A methionine on one of the target's helices offers a flexible, greasy side chain for a binder to wrap around. The target is a bacterial DUF4878 domain-containing protein, possibly just one domain of it, and its partner here is a 78-residue minibinder. Every structure and binding effect below is predicted; none comes from a measurement.

Target: MKKLLLTIVAFLFVACGGSNPEDIANKFFEGVFKGKVDNVVECFEYNQYTKEVVKGKVSMMVLTASEKAKQHGGFKSVKTKLINKTENTAKATTTLIFKDGTKIDENVSLYNKDGKWFIQM

Starting binder: SSNEAWLEALRNFYKALKKLRKELKKKVKKGDKKAKRKLKEVRKLLKAVKKLIKKIEKTGIPAPKALKESGFDIFPVP

Predicted structure:
């Protein structure tokens, strides 16, 4: 076991953005529609004081997404297409695919901080 | 999702905002100007969320409708 494991885990837990904007957008929308609250929370920048606020917002997103999925026979998958990207910002369109065949496009904005990508609220 | 689930989520969000407000107040006393702006936003959110909870409790209208009518924007997903 590595001598800095506790420090590394704490860092990853607090600043767990992703390495590219498409992966973060996929993780966000899949997490929201699958009810994976902790996975969705990881898509946002937070600290020890804001984590519970982020989790509260995410819980409401999951409730909204559940209602949307029920209207379309259940959630199936997501596909993300990058619209543009700079060094520090990105815009993407994620296509939500439902079991009744409905496809809905959602635009998402992302930003980079210290080499990690996060969803812009 | 029932209004019970929505009210639970809103009440937990309200509690988290109160805790954040307390920490931001400490930072403002220490001269943190970024915390001052965040404290203003948290106070606005606390008022809006409390009003929203009361509306749902008193009227019983579906929570998604109440959120939409209040202009309460949770995230980019519709």
């Amino acid at each position: 076991m590595k001598k800095l494991l506790l420090t590394i885990v704490a860092f990853l837990f607090v600043a767990c953005g992703g390495s590219n904007p498409e992966d973060i957008a996929n993780k966000f929308f899949e997490g929201v529609f699958k009810g994976k609250v902790d996975n969705v929370v990881e898509c946002f920048e937070y600290n020890q004081y804001t984590k519970e606020v982020v989790k509260g917002k995410v819980s409401m997103m999951v409730l909204t997404a559940s209602e949307k999925a029920k209207q379309h026979g259940g959630f199936k998958s997501v596909k993300t297409k990058l619209i543009n990207k700079t060094e520090n910002t990105a815009k993407a369109t994620t296509t939500l695919i439902f079991k009744d065949g409905t496809k809905i496009d959602e635009n998402v904005s992302l930003y980079n901080k210290d080499g990690k990508w996060f969803i812009q609220m | 999702s029932s209004n019970e689930a929505w009210l639970e989520a809103l009440r937990n969000f309200y509690k988290a905002l109160k805790k954040l407000r307390k920490e931001l107040k400490k930072k403002v006393k220490k001269g943190d100007k970024k915390a001052k702006r965040k404290l203003k936003e948290v106070r606005k959110l606390l008022k809006a969320v409390k009003k929203l909870i009361k509306k749902i409790e008193k009227t019983g209208i579906p929570a998604p409708k109440a959120l939409k009518e209040s202009g309460f924007d949770i995230f980019p997903v519709p």

That methionine is the target's Met60, and the binder's Trp6, Leu10, Phe13, Phe72 and Ile74 start out gathered around it. The binder's first helix runs along the target from Glu67 to Tyr49, while its tail reaches toward Phe29 and Glu106. Each round changes binder residues in the template, meaning the best design so far.

## Round 1: first helix and tail

Is there a binding penalty from Phe13 to Tyr, Ala16 to Arg, Val77 to Ile and Pro78 to Arg together?

Result: Yes, a predicted penalty, so the starting design remains the template.

Arg16 and Arg78 form salt bridges with the target's Glu52 and Glu106, and Ile77 extends its contact from Phe29 to Val32, Phe33 and Thr64. Tyr13 loses touch with the target's Val53. Exposed salt bridges often repay little of the cost of shedding water, but no single change can be blamed here.

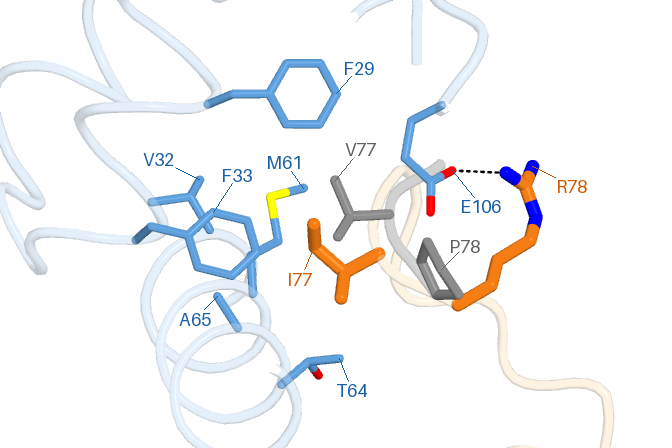
Val77 to Ile and Pro78 to Arg near the target's Phe29, Phe33 and Glu106, with old side chains gray, new ones orange and target residues blue. Throughout, dashed lines are the polar contacts of just the one model drawn; the text follows the consensus of the predictions, so the two can differ.

## Round 2: position 20

Leu20 to Ile: good idea or bad idea for binding?

Result: Bad idea; predicted binding drops sharply, and the change is discarded.

Leu20 rests against the target's Tyr49, Thr50 and Val53, whereas the isoleucine variant has no reliably modelled binding arrangement. Isoleucine is just as greasy but branches right beside the backbone, which may suit this helical position poorly.

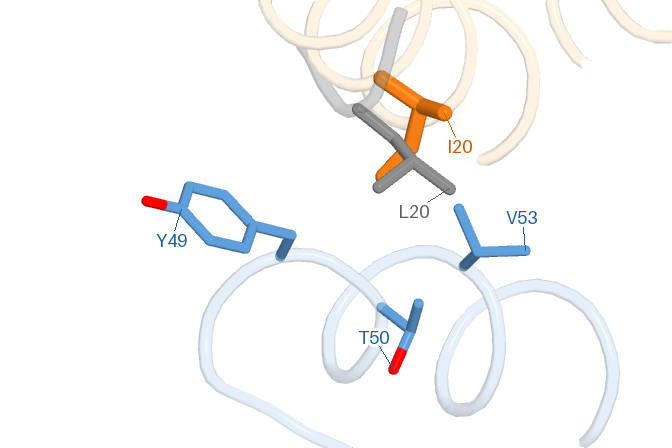
Leu20 to Ile, with the target's Tyr49, Thr50 and Val53.

## Round 3: position 23

What does Glu23 to His do to the interaction with the target?

Result: It tightens the predicted interaction, and His23 joins the template.

Both side chains lie against the target's Tyr49. A flat, mostly neutral histidine ring plausibly makes a better neighbor for an aromatic ring than a charged carboxylate does.

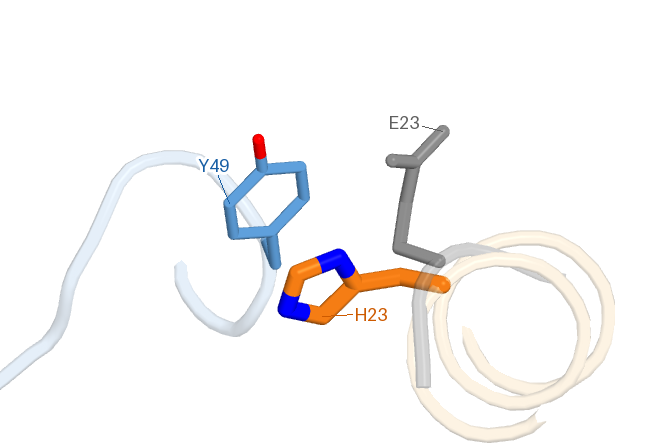
Glu23 to His beside the target's Tyr49.

## Round 4: positions 5, 17, 19 and 74

Do Ala5 to Tyr, Leu17 to Ala, Lys19 to Gly and Ile74 to Ser make this binder stickier?

Result: No, it is predicted to be far less sticky. None is kept.

Ala17 only grazes the target's Val53, where leucine nestled. Ser74 gives up isoleucine's hold on the target's Met60 and Met61 and merely brushes Lys57. Neither Tyr5 nor Gly19 finds a lasting partner, and the binder shifts. Lost hydrophobic contact and a helix-loosening glycine could both contribute.

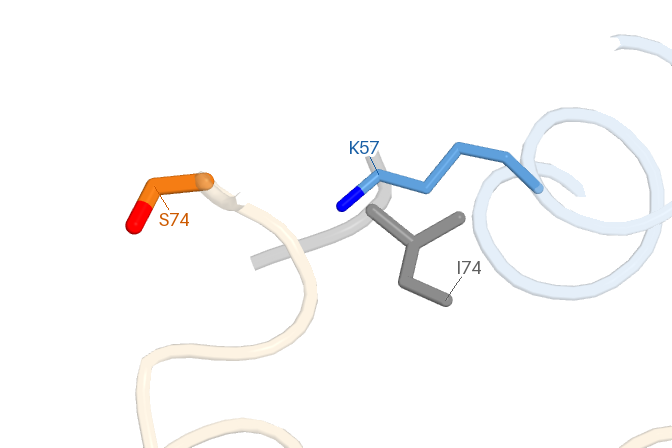
Ile74 to Ser near the target's Lys57, with the old binder overlaid on the new pose.

## Round 5: position 13

What does Phe13 to Tyr, on its own, do to affinity?

Result: It leaves predicted affinity about unchanged, so the template keeps Phe13.

Either ring lies across the target's Val53, Gly56, Lys57 and Met60. Glycine has no side chain, which leaves room for a broad ring, and the added hydroxyl seems to matter little.

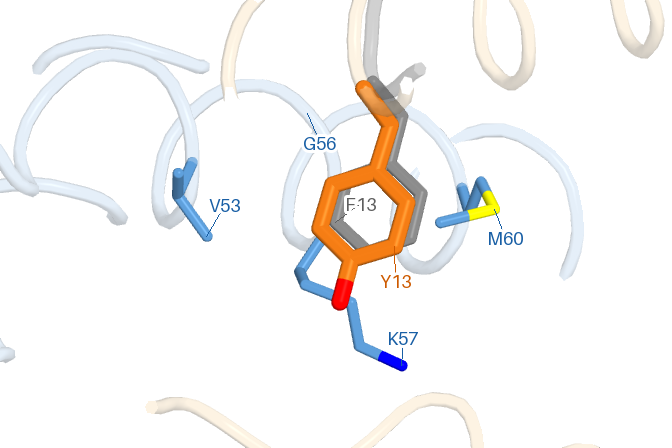
Phe13 to Tyr against the target's Val53, Gly56, Lys57 and Met60.

## Round 6: positions 9, 20, 45 and 64

If only improved binding makes the cut, does Ala9 to Gly with Leu20 to Tyr, Leu45 to Ile and Pro64 to Gln qualify?

Result: It doesn't; computed binding goes down, and the template stands.

Tyr20 covers the target's Tyr49 and Val53, as leucine does in this template, and adds Thr50. Gly9 loses alanine's light touch on the target's Ser59, Met60 and Leu63. Gln64 skims the target's Thr64 and Glu67, and position 45 stays off the interface. Glycine in mid-helix is a plausible culprit, though it isn't tested alone.

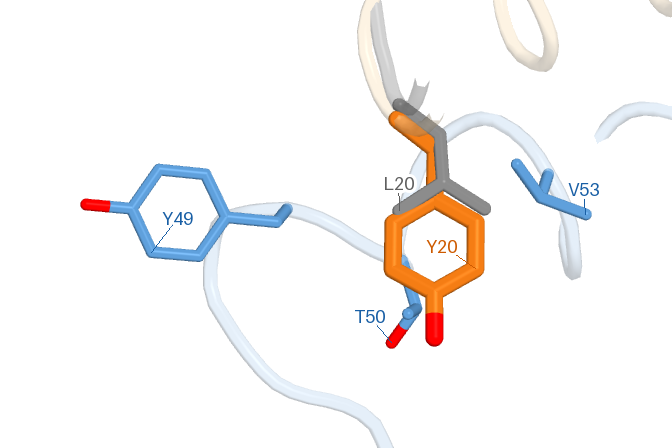
Leu20 to Tyr, with the target's Tyr49, Thr50 and Val53.

## Round 7: position 75

Any binding penalty from Phe75 to Tyr?

Result: None is predicted, and no bonus either. Phe75 stays.

Phenylalanine sits against the target's Met61, while tyrosine only brushes it. Elsewhere, the binder's Ser1 and Trp6 pick up contacts with the target's Glu67 and Thr64, which may offset that loss.

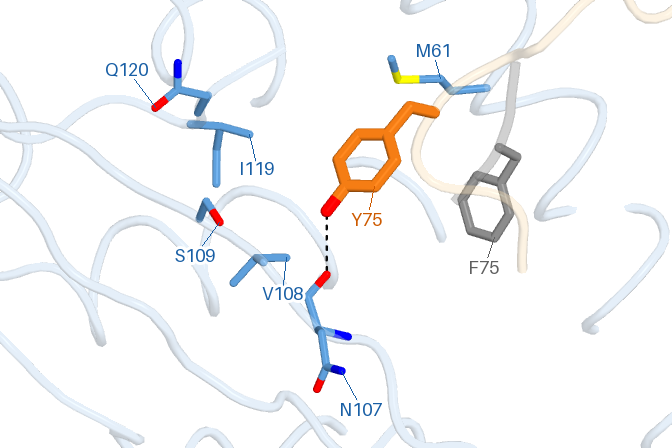
Phe75 to Tyr near the target's Met61, Val108 and Ile119, with the old binder overlaid on the new pose.

## Round 8: position 9

Is Ala9 to His a good idea or a bad idea for binding?

Result: A bad idea; modelled binding falls steeply, and alanine stays.

His9 presses on the target's Ser59 and Leu63, which alanine only grazes, but no longer touches Met60. More contact need not mean a better fit: a bulky, polar ring probably crowds the spot where the two helices meet.

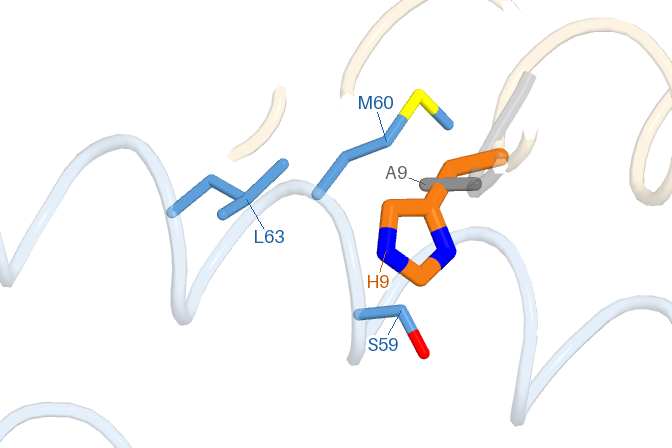
Ala9 to His, facing the target's Ser59, Met60 and Leu63.

## Round 9: position 19

How does Lys19 to Met affect the interaction?

Result: Nothing notable; the predicted interaction holds, and Lys19 is retained.

Neither side chain keeps a consistent contact with the target in this comparison. Both are also comfortable in a helix, so the swap has little to disturb.

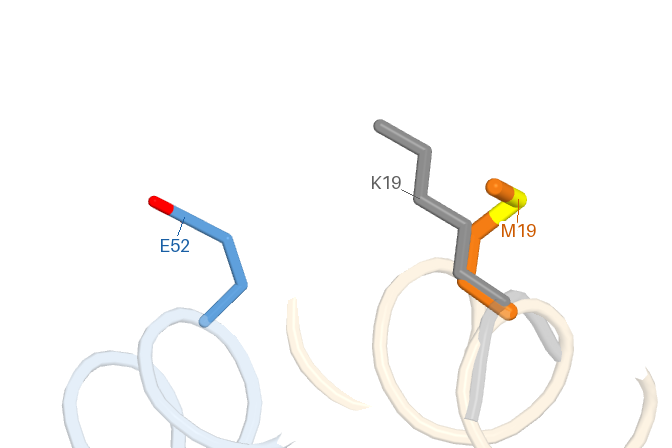
Lys19 to Met, with the target's Glu52.

## Round 10: positions 10, 20, 64 and 74

Do Leu10 to Tyr, Leu20 to Phe, Pro64 to Gln and Ile74 to Val make the binder stickier?

Result: No, less sticky by prediction, so the set is dropped.

Tyr10 still meets the target's Met60, Phe20 adds Thr50 to leucine's contacts, and Gln64 hydrogen-bonds to the target's Glu67. The shorter Val74, however, lets go of Met60 and Met61. That echoes Ser74 and hints that this position needs reach, though both come with other changes.

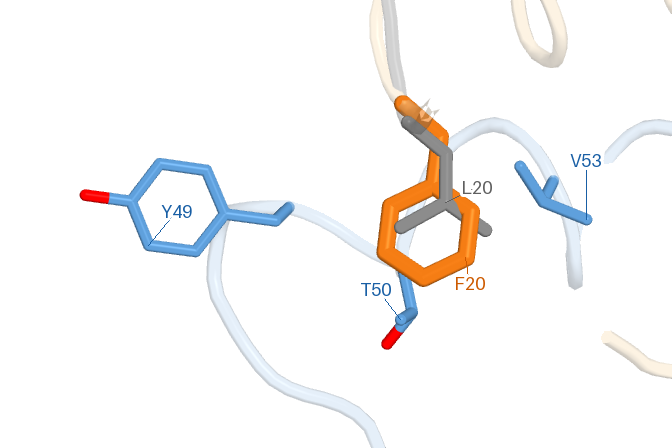
Leu20 to Phe against the target's Tyr49, Thr50 and Val53.

## Round 11: positions 13, 20, 64 and 78

What do Phe13 to Tyr, Leu20 to Tyr, Pro64 to Gln and Pro78 to Val do to affinity?

Result: They raise predicted affinity, and all four enter the template.

Tyr13 keeps phenylalanine's contacts, and Tyr20 adds the target's Thr50 to Tyr49 and Val53. Gln64 skims the target's Thr64 and Glu67, while Val78 grazes Glu106, which proline misses in the outgoing template. Tyr13 was neutral alone, and Tyr20 and Gln64 were part of round 6's setback, so the credit belongs to the combination.

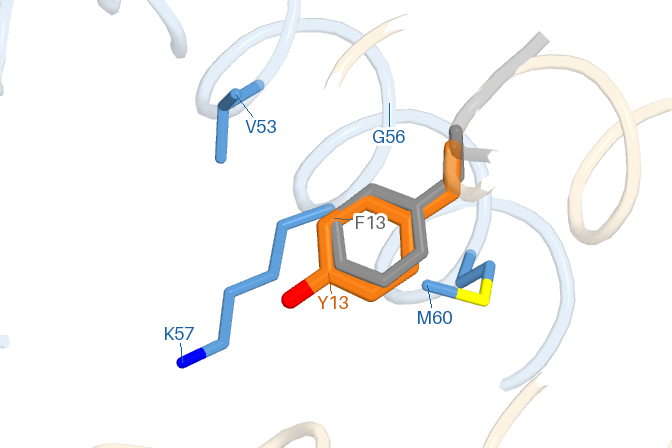
Phe13 to Tyr, with the target's Val53, Gly56, Lys57 and Met60.

## Round 12: position 9 again

With a budget only for better binders, does Ala9 to His qualify on this template?

Result: It doesn't; predicted binding goes down, and Ala9 remains.

Histidine trades alanine's light contacts for a firmer one with the target's Ser59 alone, and the binder's Tyr13 loses contact with the target's Lys57. A setback on two templates strengthens the inference that space here is tight.

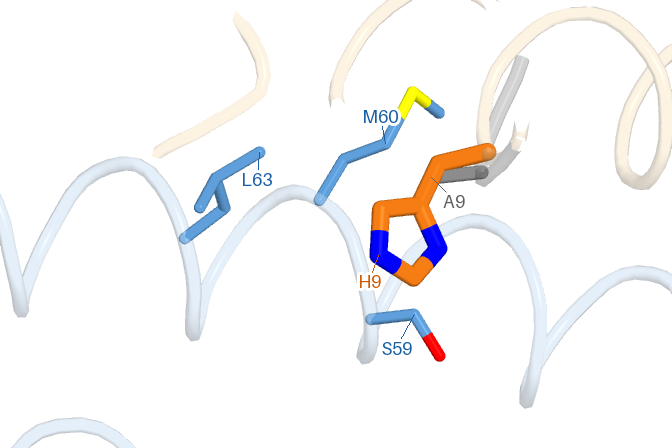
Ala9 to His beside the target's Ser59, Met60 and Leu63.

## Round 13: positions 9, 16, 17 and 64

Is there a binding penalty from Ala9 to Val, Ala16 to Met, Leu17 to Lys and Gln64 to Lys?

Result: Yes, a large predicted one. The template is unchanged.

No dependable bound structure emerges, so only the old contacts offer clues. Both alanines face the target's helix and are replaced by something bulkier, while Lys17 puts a charge where leucine met the target's hydrophobic Val53. Any of these could hurt.

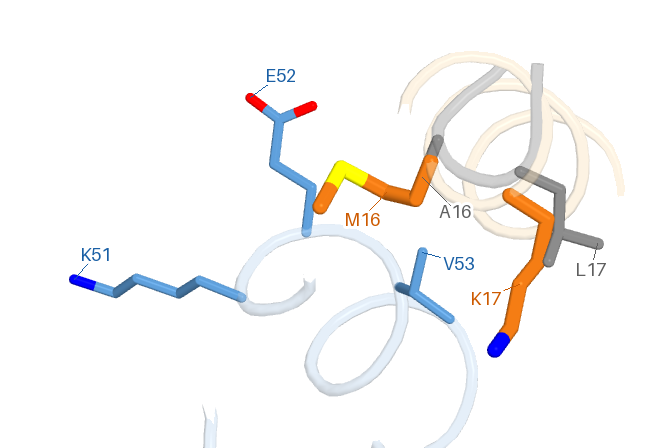
Ala16 to Met and Leu17 to Lys near the target's Glu52 and Val53, with the variant overlaid on the earlier design's pose.

## Round 14: position 2

Ser2 to Ile: good or bad for binding?

Result: Neither, really. Predicted binding holds steady, and Ser2 stays.

Serine hydrogen-bonds to the target's Glu67, whereas isoleucine simply leans on it. The binder's Gln64 and Phe72 also gain contact with the target's Thr64 and Met60. This hydrogen bond at the helix tip seems replaceable.

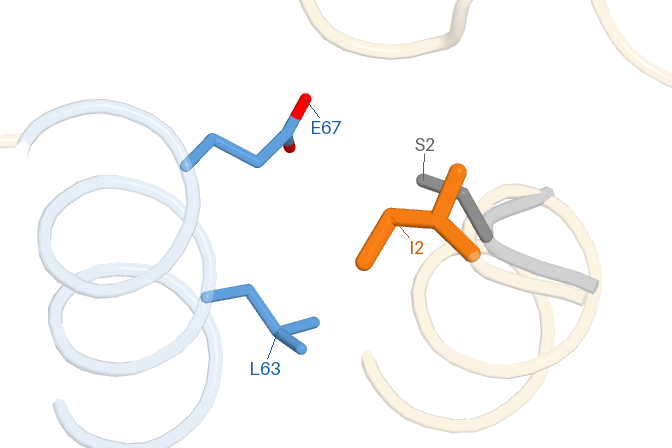
Ser2 to Ile near the target's Leu63 and Glu67.

## Round 15: along the first helix

What do Ala5 to Ile, Ala16 to Glu, Leu17 to Gly and Tyr20 to Glu do to the interaction?

Result: They greatly loosen the predicted interaction, and none carries forward.

The variant can't be placed on the target with confidence. In the template, Ala16 sits against the target's Glu52, so a glutamate there would likely be repelled. Gly17 and Glu20 also strip away the hydrophobic cover of the target's Val53. The individual effects can't be separated.

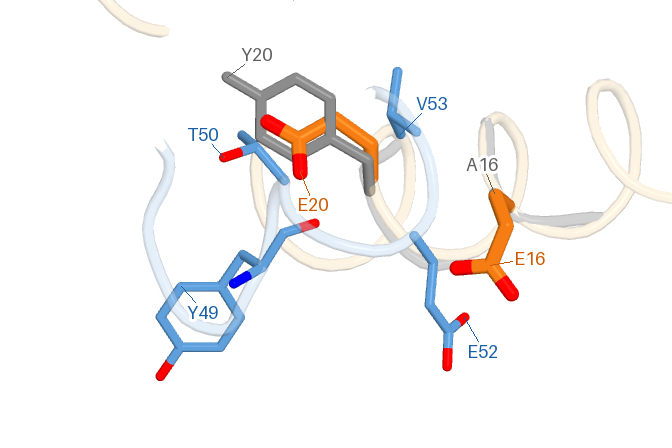
Tyr20 to Glu and Ala16 to Glu near the target's Tyr49, Glu52 and Val53, with the variant overlaid on the earlier design's pose.

## Round 16: position 5

Does Ala5 to Leu make the binder stickier?

Result: No, it is modelled as about equally sticky, so Ala5 is kept.

Both side chains touch the target's Leu63, and the binder's Gln64 gains a hydrogen bond to the target's Thr64. Position 5 appears to have room for leucine without rewarding the extra bulk.

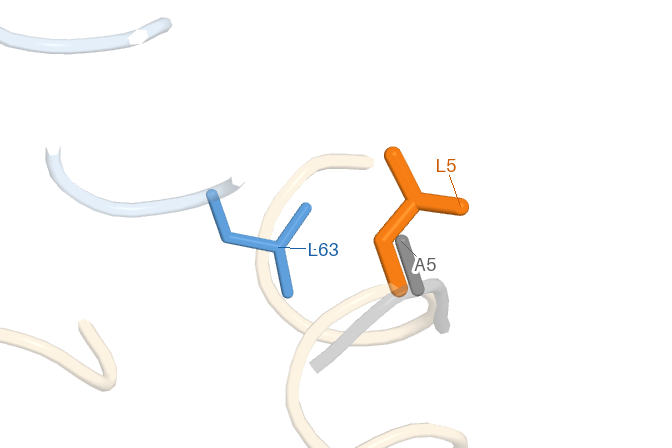
Ala5 to Leu against the target's Leu63.

## Round 17: position 75 again

What does Phe75 to Tyr do to affinity on this template?

Result: It leaves computed affinity much as it was, and Phe75 remains.

Phenylalanine rests on the target's Met61 and Thr64. Tyrosine instead makes glancing contacts with Phe29, Phe33, Thr64, Leu96 and Glu106, suggesting that the tail can settle in more than one way.

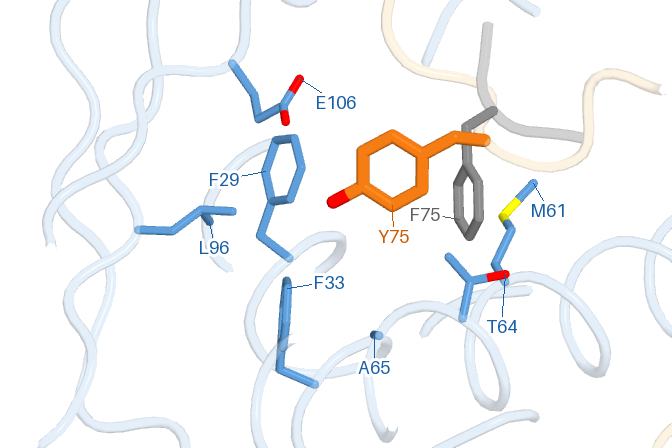
Phe75 to Tyr among the target's Phe29, Phe33, Met61, Thr64 and Glu106.

## What the target wants

The best design is the round 11 template: SSNEAWLEALRNYYKALKKYRKHLKKKVKKGDKKAKRKLKEVRKLLKAVKKLIKKIEKTGIPAQKALKESGFDIFPVV

It carries Phe13 to Tyr, Leu20 to Tyr, Glu23 to His, Pro64 to Gln and Pro78 to Val. Its predicted binding is far better than the starting design's, and its interface is modelled with confidence.

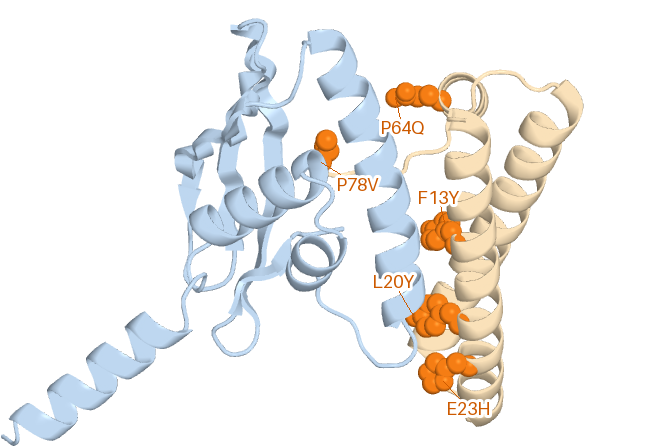
The final complex, with the target pale blue, the binder pale orange and side chains that differ from the start as orange spheres.

The predictions favor a largely hydrophobic stripe on the binder's first helix. Trp6 and Leu10 cover the target's Met60, helped by Ile74 from the tail, and either Phe or Tyr at position 13 lies over the target's Gly56. Ala16, Leu17 and Tyr20 surround the target's Val53, while Tyr20 and His23 meet its Tyr49. His23 is the only change to bring a predicted gain alone. Binder positions 2, 5, 19 and 75 tolerate the single swaps tried, even though Lys19 forms a salt bridge with the target's Glu52 in the final model.

The predictions argue most clearly against isoleucine at binder position 20 and histidine at position 9, where alanine fares best. More tentatively, since the evidence comes from combined changes, they favor keeping position 16 small, keeping full-sized hydrophobic side chains at 17 and 74, and keeping glycine and new charges out of the stripe.